# Nanobody substitutions at the surface of a RelE family toxin

## The target and its site

The target was a RelE family toxin from a type II toxin-antitoxin system of Roseobacteraceae, possibly a single domain of the protein. The binder was a 116-residue nanobody. All structures and binding effects described here were inferred by computation, and none was measured.

Target sequence: MKFEILFRSAAMKQFQALSKTDQRLVAAKIDKLGEDASPAGSKKLKGHDSLWRIRSGSLRVVYLQPDSEGRIFILKIGNRGRIYRNL

Starting nanobody sequence: QVQLVESGGGLVRTGGSLRLSCAASGSTSFIFNTKWYRQAPGLQREWIATIRLSGSTSYASSVEGRFTGSRENEETVYLYLNNLEPEDTAVYYCEVKSYRTGRRYWGQGTQVTVSS

A model of the two together, with the target as the first chain:
């Protein structure tokens, strides 16, 4: 695995609020970031140098591209309409 | 804090099979993947399998085709060891990592001994 993945506190709360099914699906998508920080279907967020998102059904996972230590921080998890607020 | 307990090791003849289990307890909410390692006497600990929260699996080439991982639930995984050879003799460990803190947790290990 090329990158270490860590959750920020907001993403932790949002992940725990998901159904078990959504947790498994989202975890699988996040896991792939450990191999490739820009997987197929990922998108850079406009107006942000390092913010990207991946999708899991109707859910989005907002994350930072890897830092100098190879760490990817998961910042937010949620539905499209709400997830981009306060970025 | 997470505690891991491996079980299912034992003495088996060449060509035999065993099922190992790894049971996690404690703060398991951010434990996604369980990894299996083994350590033979005098050697370094060797990664052999990864079982993900999704149920998908990956294997080291030394065991692929003979060992099979599966997930029972969020806290418990199995490693099925088939067609065992004396070279598979080792202590088998499971490991998880917290995605909250980055901390790694190990079990105590379970001994597998394969006789000729």

Residues are numbered sequentially along each chain, without an antibody numbering scheme.

The site combined an N-terminal strand with a neighboring helical surface. In the starting model, the nanobody's CDR3 met target Glu4, Ile5 and Phe7 on the strand. CDR1 lay against target Phe7, Met12, Phe15 and Ala27, and CDR2 against target Arg24, Ala27, Ala28 and Asp31. Each design carried one nanobody substitution and was compared with the template, the best design up to that point.

## CDR2 and CDR3 at the helix and strand

With glutamate in place of Leu53, the binder was predicted to hold the target far less avidly. This CDR2 leucine had rested on target Ala27 and made a backbone hydrogen bond to target Arg24. The variant could not be docked reliably, plausibly because a carboxylate suits a nonpolar contact poorly.

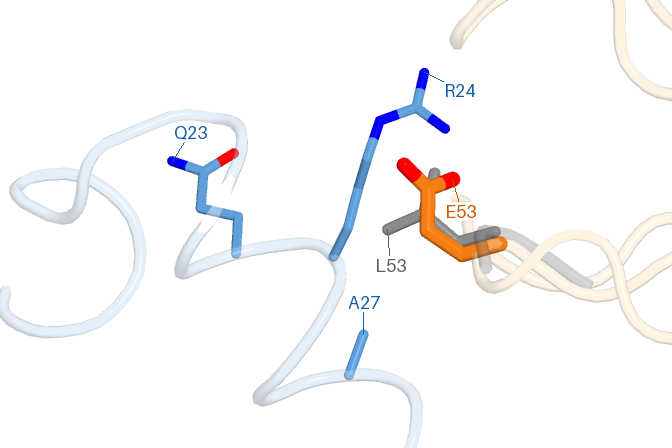
Glutamate (orange) in place of Leu53 (gray), overlaid on the template's pose, with target Gln23, Arg24 and Ala27 (blue). Throughout, dashed lines are the polar contacts of just the one model drawn; a bond that most other predictions lack is treated as absent in the text.

Glutamine in place of Gly102, in CDR3, drew a verdict of a large predicted loss. The glycine had only grazed target Glu4 and Leu6, and the variant settled into no dependable pose. The loop may have needed glycine's small size or backbone freedom.

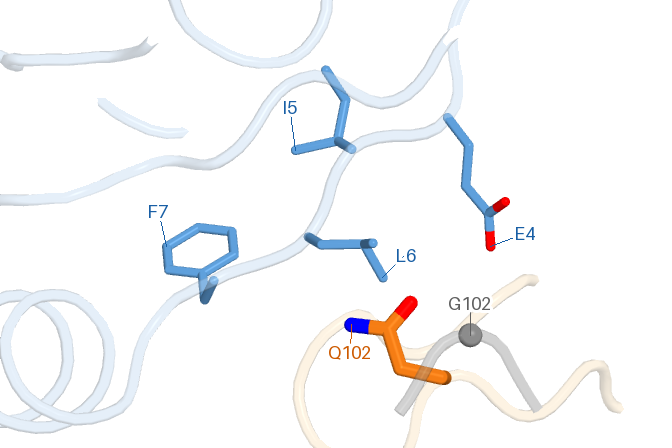
Glutamine in place of Gly102, with target Glu4, Ile5, Leu6 and Phe7.

Computed against the template, phenylalanine in place of Tyr99 was strongly negative for binding. The CDR3 tyrosine had lain against target Ile5 and Phe7, with a hydrogen bond between its backbone and that of Phe7. Removing only the hydroxyl left the binding pose uncertain, a result those contacts did not explain.

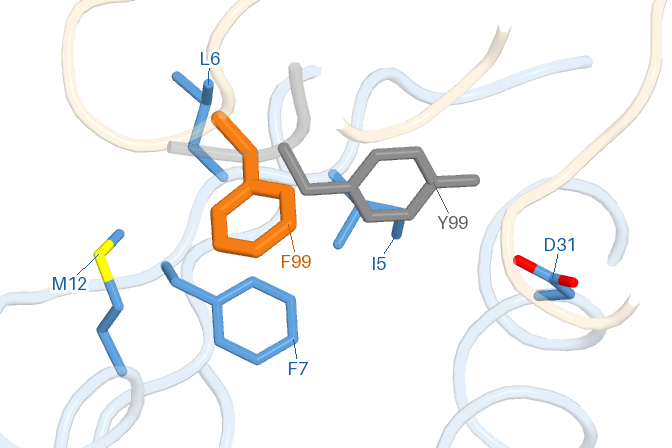
Phenylalanine in place of Tyr99, with target Ile5, Leu6, Phe7, Met12 and Asp31.

## CDR1 and CDR2 on the helical face

In the variant with arginine in place of Asn33, predicted recognition of the target was better. The CDR1 asparagine had brushed target Met1 and Asp31, whereas arginine made no lasting contact, so the benefit was probably indirect. Binder Leu53 gained packing on target Phe7 and Ile30, and binder Ser54 on target Ala27. Binder Phe32 left target Phe7 and Phe15, and Leu53 lost its bond to target Arg24. This design became the template.

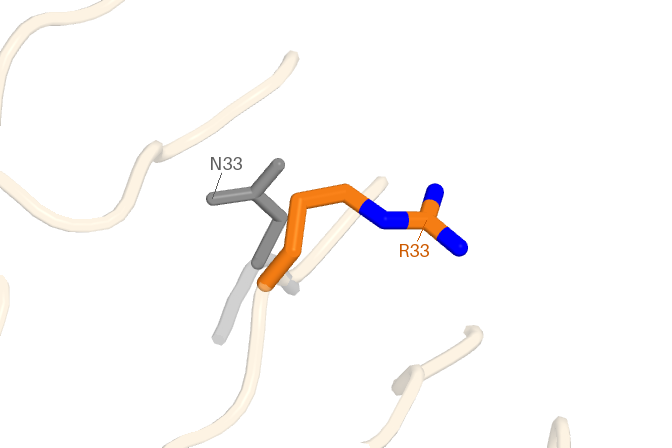
Arginine in place of Asn33, with the earlier binder overlaid on the new pose and no target residue near enough to draw.

With asparagine in place of Leu53, the binder was expected to bind much less tightly. Leucine now occupied a hydrophobic patch formed by target Phe7, Phe15, Ala27 and Ile30. Asparagine, similar in size but polar, yielded no trustworthy pose, which suggested that the patch required a nonpolar partner.

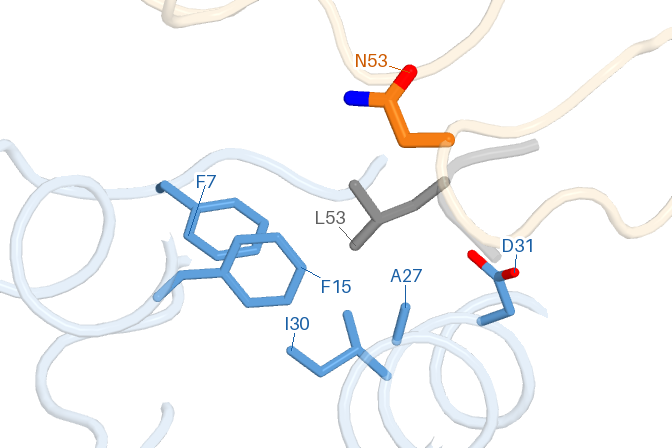
Asparagine in place of Leu53, overlaid on the template's pose, with target Phe7, Phe15, Ala27, Ile30 and Asp31.

The verdict on glycine in place of Arg52, in CDR2, was a predicted loss. Arginine had leaned on target Met1 and Asp31, while glycine scarcely reached Asp31, and binder Leu53 slipped off target Ile30. The long side chain probably supplied contact area and helped seat its neighbor.

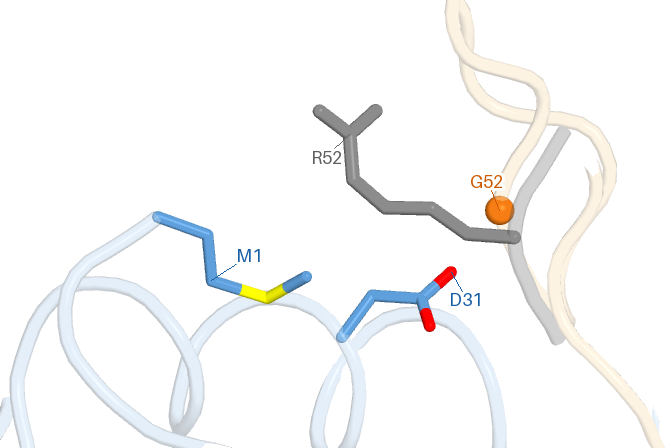
Glycine in place of Arg52, with target Met1 and Asp31.

Relative to the template, phenylalanine in place of Leu53 was computed to be very unfavorable. The ring met the same target residues as leucine, Phe7, Phe15, Ala27 and Ile30, but binder Tyr99 lost contact with target Ile5. Hydrophobicity alone seemed insufficient, and the bulkier ring may have disturbed the fit along the strand.

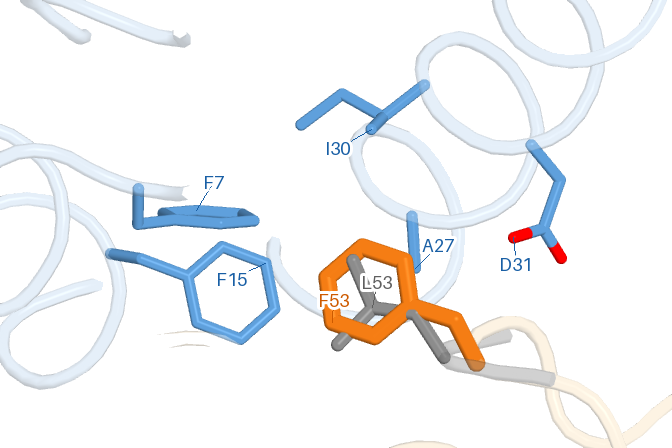
Phenylalanine in place of Leu53, with target Phe7, Phe15, Ala27, Ile30 and Asp31.

## CDR1 near target Met12

In the design with methionine in place of Ile31, modelled recognition improved. Isoleucine had contacted only target Phe15, whereas methionine reached target Phe7, Met12 and Phe15, and binder Arg100 also came to rest on Met12. A flexible, unbranched side chain apparently covered this nonpolar surface more fully. The design became the template, carrying Met31 and Arg33.

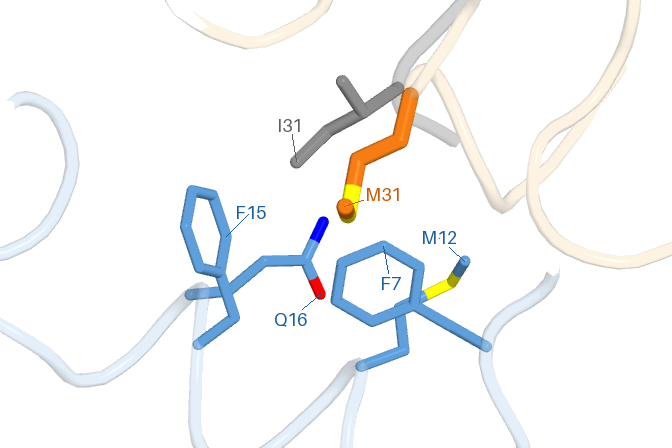
Methionine in place of Ile31, with target Phe7, Met12, Phe15 and Gln16.

With aspartate in place of Ser29, the binder was predicted to bind about as before. Serine had made no persistent contact, and aspartate only skimmed target Met12. The charge probably remained exposed to solvent, and the template was unchanged.

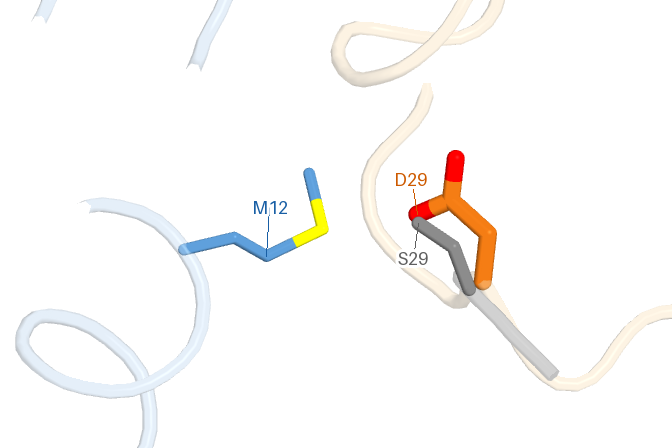
Aspartate in place of Ser29, with target Met12.

Leucine in place of Ser29 scored as a predicted gain. Like serine, leucine had no stable contact with the target, but the adjacent binder Phe30 acquired packing on target Gln23. An effect on the conformation of CDR1 was one possible explanation. Leu29 joined Met31 and Arg33 in the template.

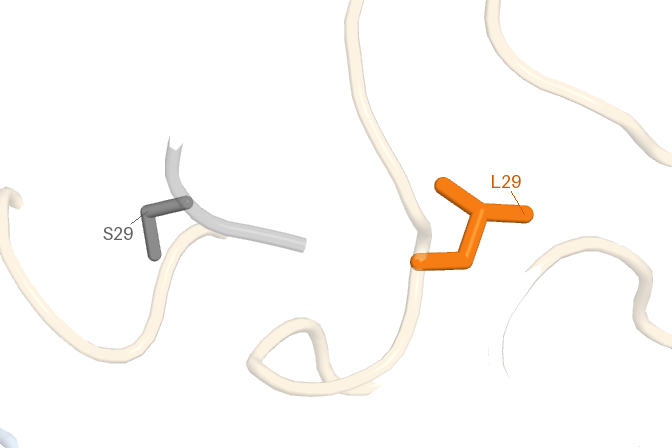
Leucine in place of Ser29, with the earlier binder overlaid on the new pose and no target residue near enough to draw.

## The CDR2 and CDR3 loops

Computed against this template, arginine in place of Gly55 was flat for binding and was not retained. The CDR2 glycine had no regular partner, while arginine brought its positive charge close to target Arg24. Binder Phe30 left target Gln23, and binder Leu53 lost a backbone hydrogen bond it had by then formed with target Asp31. These apparent costs did not show in the outcome.

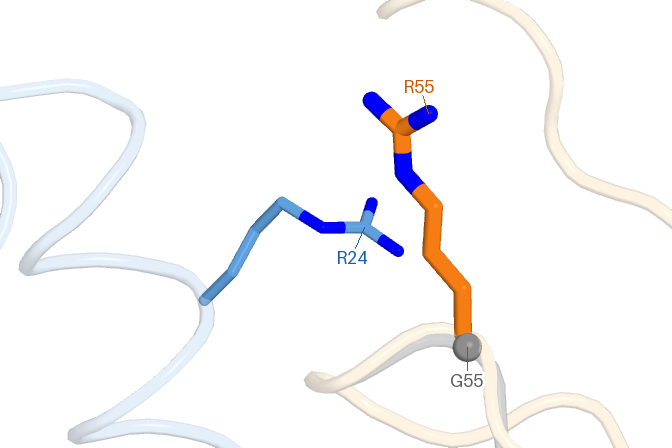
Arginine in place of Gly55, with target Arg24.

In the variant with threonine in place of Ser98, predicted recognition was far poorer. Both CDR3 residues made only glancing contact with target Leu6. Binder Arg100 gained a hydrogen bond to target Ser9, while the Phe30 contact with target Gln23 and the Leu53 bond to target Asp31 disappeared. The same losses had been tolerated with Arg55, so they did not readily explain the drop. The added branch may have strained the loop beside binder Tyr99.

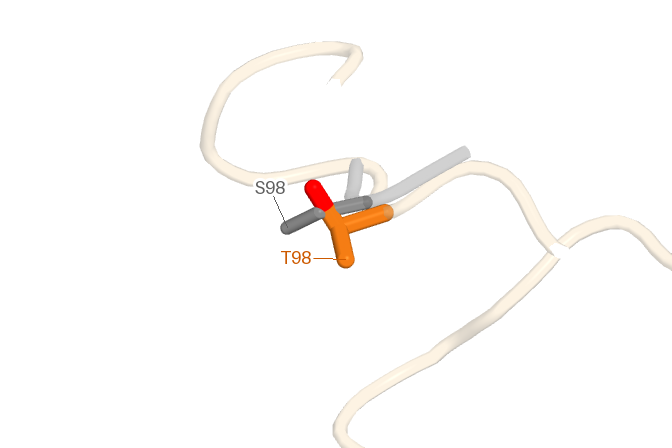
Threonine in place of Ser98, with no target residue near enough to draw.

With valine in place of Leu53, the binder was expected to bind far more weakly. Leucine had covered target Phe7, Phe15 and Ala27 and bonded through its backbone to target Asp31. Valine only just reached Ala27 and Asp31, and a new hydrogen bond from binder Tyr99 to Asp31 did not compensate. Valine was probably too short to fill the patch.

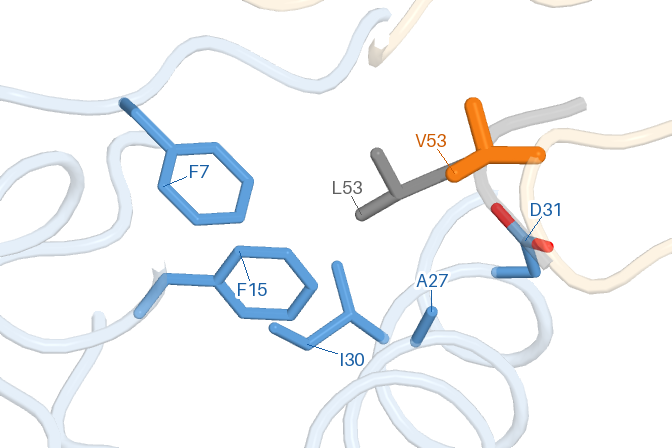
Valine in place of Leu53, with target Phe7, Phe15, Ala27, Ile30 and Asp31.

Arginine in place of Ser56, in CDR2, received a neutral predicted verdict. Serine had lightly touched target Asp31, and arginine found no consistent partner. Binder Arg52 gained a salt bridge to target Glu35 and binder Leu53 regained target Ile30, without a net benefit. The template kept Ser56.

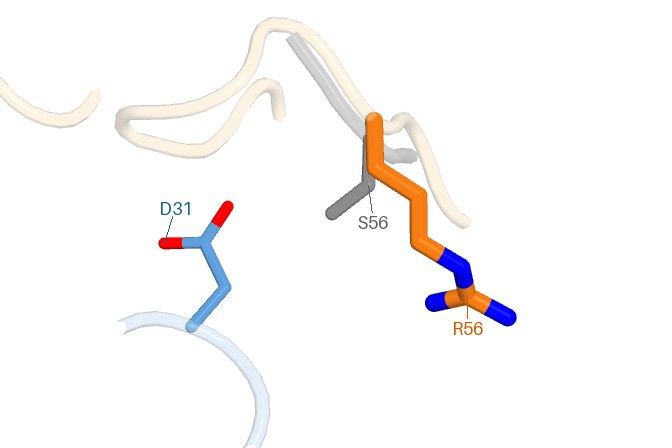
Arginine in place of Ser56, with target Asp31.

## Around target Phe7, Phe15 and Asp31

Compared with the template, tryptophan in place of Tyr99 was computed to be highly detrimental. It preserved tyrosine's packing on target Ile5 and Phe7 and the backbone bond to Phe7, and also reached target Met12. However, binder Met31 lost target Phe7, and binder Arg100 lost target Met12. The larger ring may have displaced these neighbors.

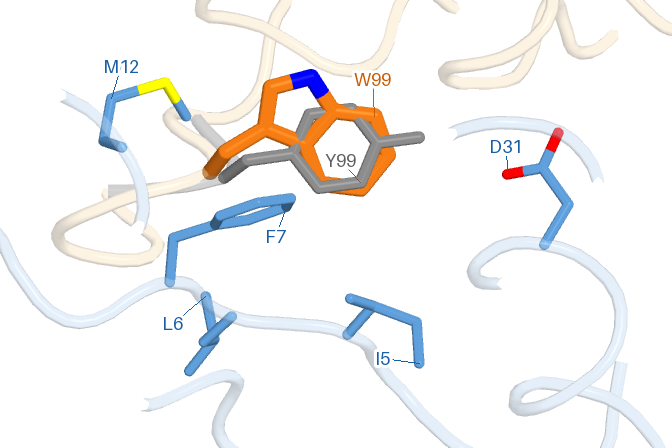
Tryptophan in place of Tyr99, with target Ile5, Leu6, Phe7, Met12 and Asp31.

In the design with leucine in place of Ser54, modelled recognition was much worse. The CDR2 serine had fitted against target Ala27 and Ala28 and bonded to target Asp31 through both backbone and side chain. Leucine, which has no hydroxyl, lay against target Phe15 and Gln23 instead. Binder Leu53 lost its bond to Asp31, and binder Phe30 moved from target Gln23 to Gln16, suggesting that the binder had shifted to accommodate the bulk.

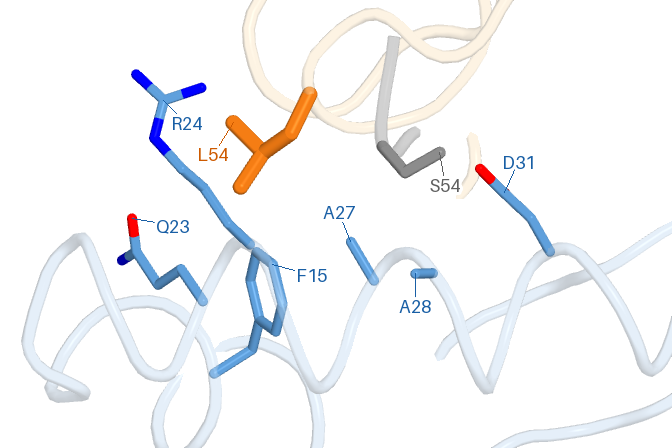
Leucine in place of Ser54, with target Phe15, Gln23, Arg24, Ala27, Ala28 and Asp31.

With isoleucine in place of Met31, restoring the starting residue, the binder was predicted to bind far less avidly. Methionine had spanned target Phe7, Met12 and Phe15, but isoleucine held no contact. Binder Tyr99 traded target Ile5 for Met12, Phe30 traded target Gln23 for Gln16, and Leu53 lost its bond to target Asp31. Methionine's reach thus appeared to matter in this background too.

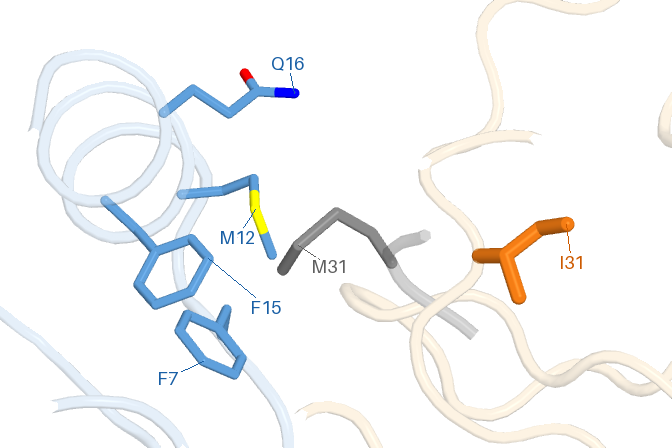
Isoleucine in place of Met31, with target Phe7, Met12, Phe15 and Gln16.

Isoleucine in place of Ser54 scored as a large predicted loss. It packed against target Gln23, Arg24 and Ala27, giving up serine's contact with target Ala28 and its hydrogen bonds to target Asp31. Binder Phe30 again left Gln23, and binder Leu53 lost its bond to Asp31. As with leucine, a bulky nonpolar residue seemed ill suited to this close, polar contact.

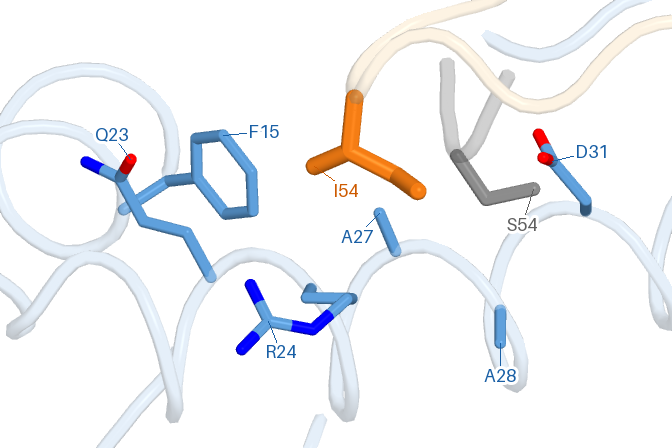
Isoleucine in place of Ser54, with target Phe15, Gln23, Arg24, Ala27, Ala28 and Asp31.

## The resulting complex

The best design combined leucine in place of Ser29, methionine in place of Ile31 and arginine in place of Asn33, all in CDR1. It was predicted to bind far better than the starting nanobody, and its interface was modelled with confidence.

Final nanobody sequence: QVQLVESGGGLVRTGGSLRLSCAASGSTLFMFRTKWYRQAPGLQREWIATIRLSGSTSYASSVEGRFTGSRENEETVYLYLNNLEPEDTAVYYCEVKSYRTGRRYWGQGTQVTVSS

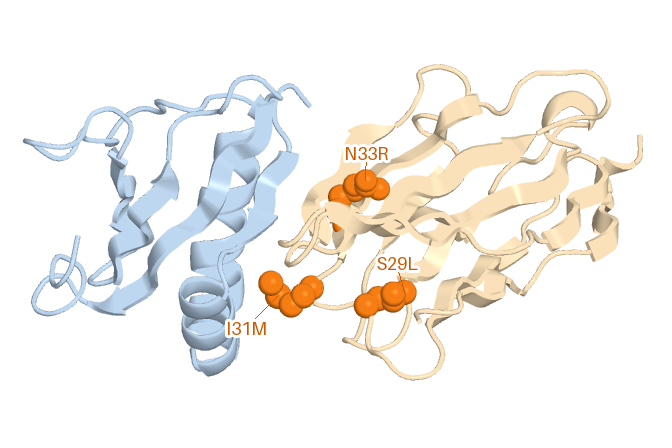
The final complex, with the target in pale blue, the binder in pale orange and the substituted side chains as orange spheres.

## What the target wants from a binder

The predictions favored closely fitted nonpolar side chains over target Phe7, Met12, Phe15 and Ala27. Binder position 53 needed leucine, since charged, polar, shorter and aromatic replacements all fared much worse. Position 31 favored flexible methionine over branched isoleucine, with binder Phe30 and Arg100 covering the adjacent surface.

Along the target strand, the models favored Tyr99, with its backbone bonded to target Phe7, over either phenylalanine or tryptophan. At target Asp31, they favored a small hydrogen-bonding serine at binder position 54 and the long side chain of Arg52. Salt bridges from binder Lys97 to target Glu4 and from framework Glu74 to target Lys20 flanked the interface, although neither was tested by substitution.

Binder Leu29 and Arg33 were favored despite making no steady target contact, while positions 55 and 56 tolerated arginine without benefit. The predictions argued against polarity at binder position 53, bulky hydrophobic residues at position 54, and enlarging Ser98 or Gly102 in CDR3.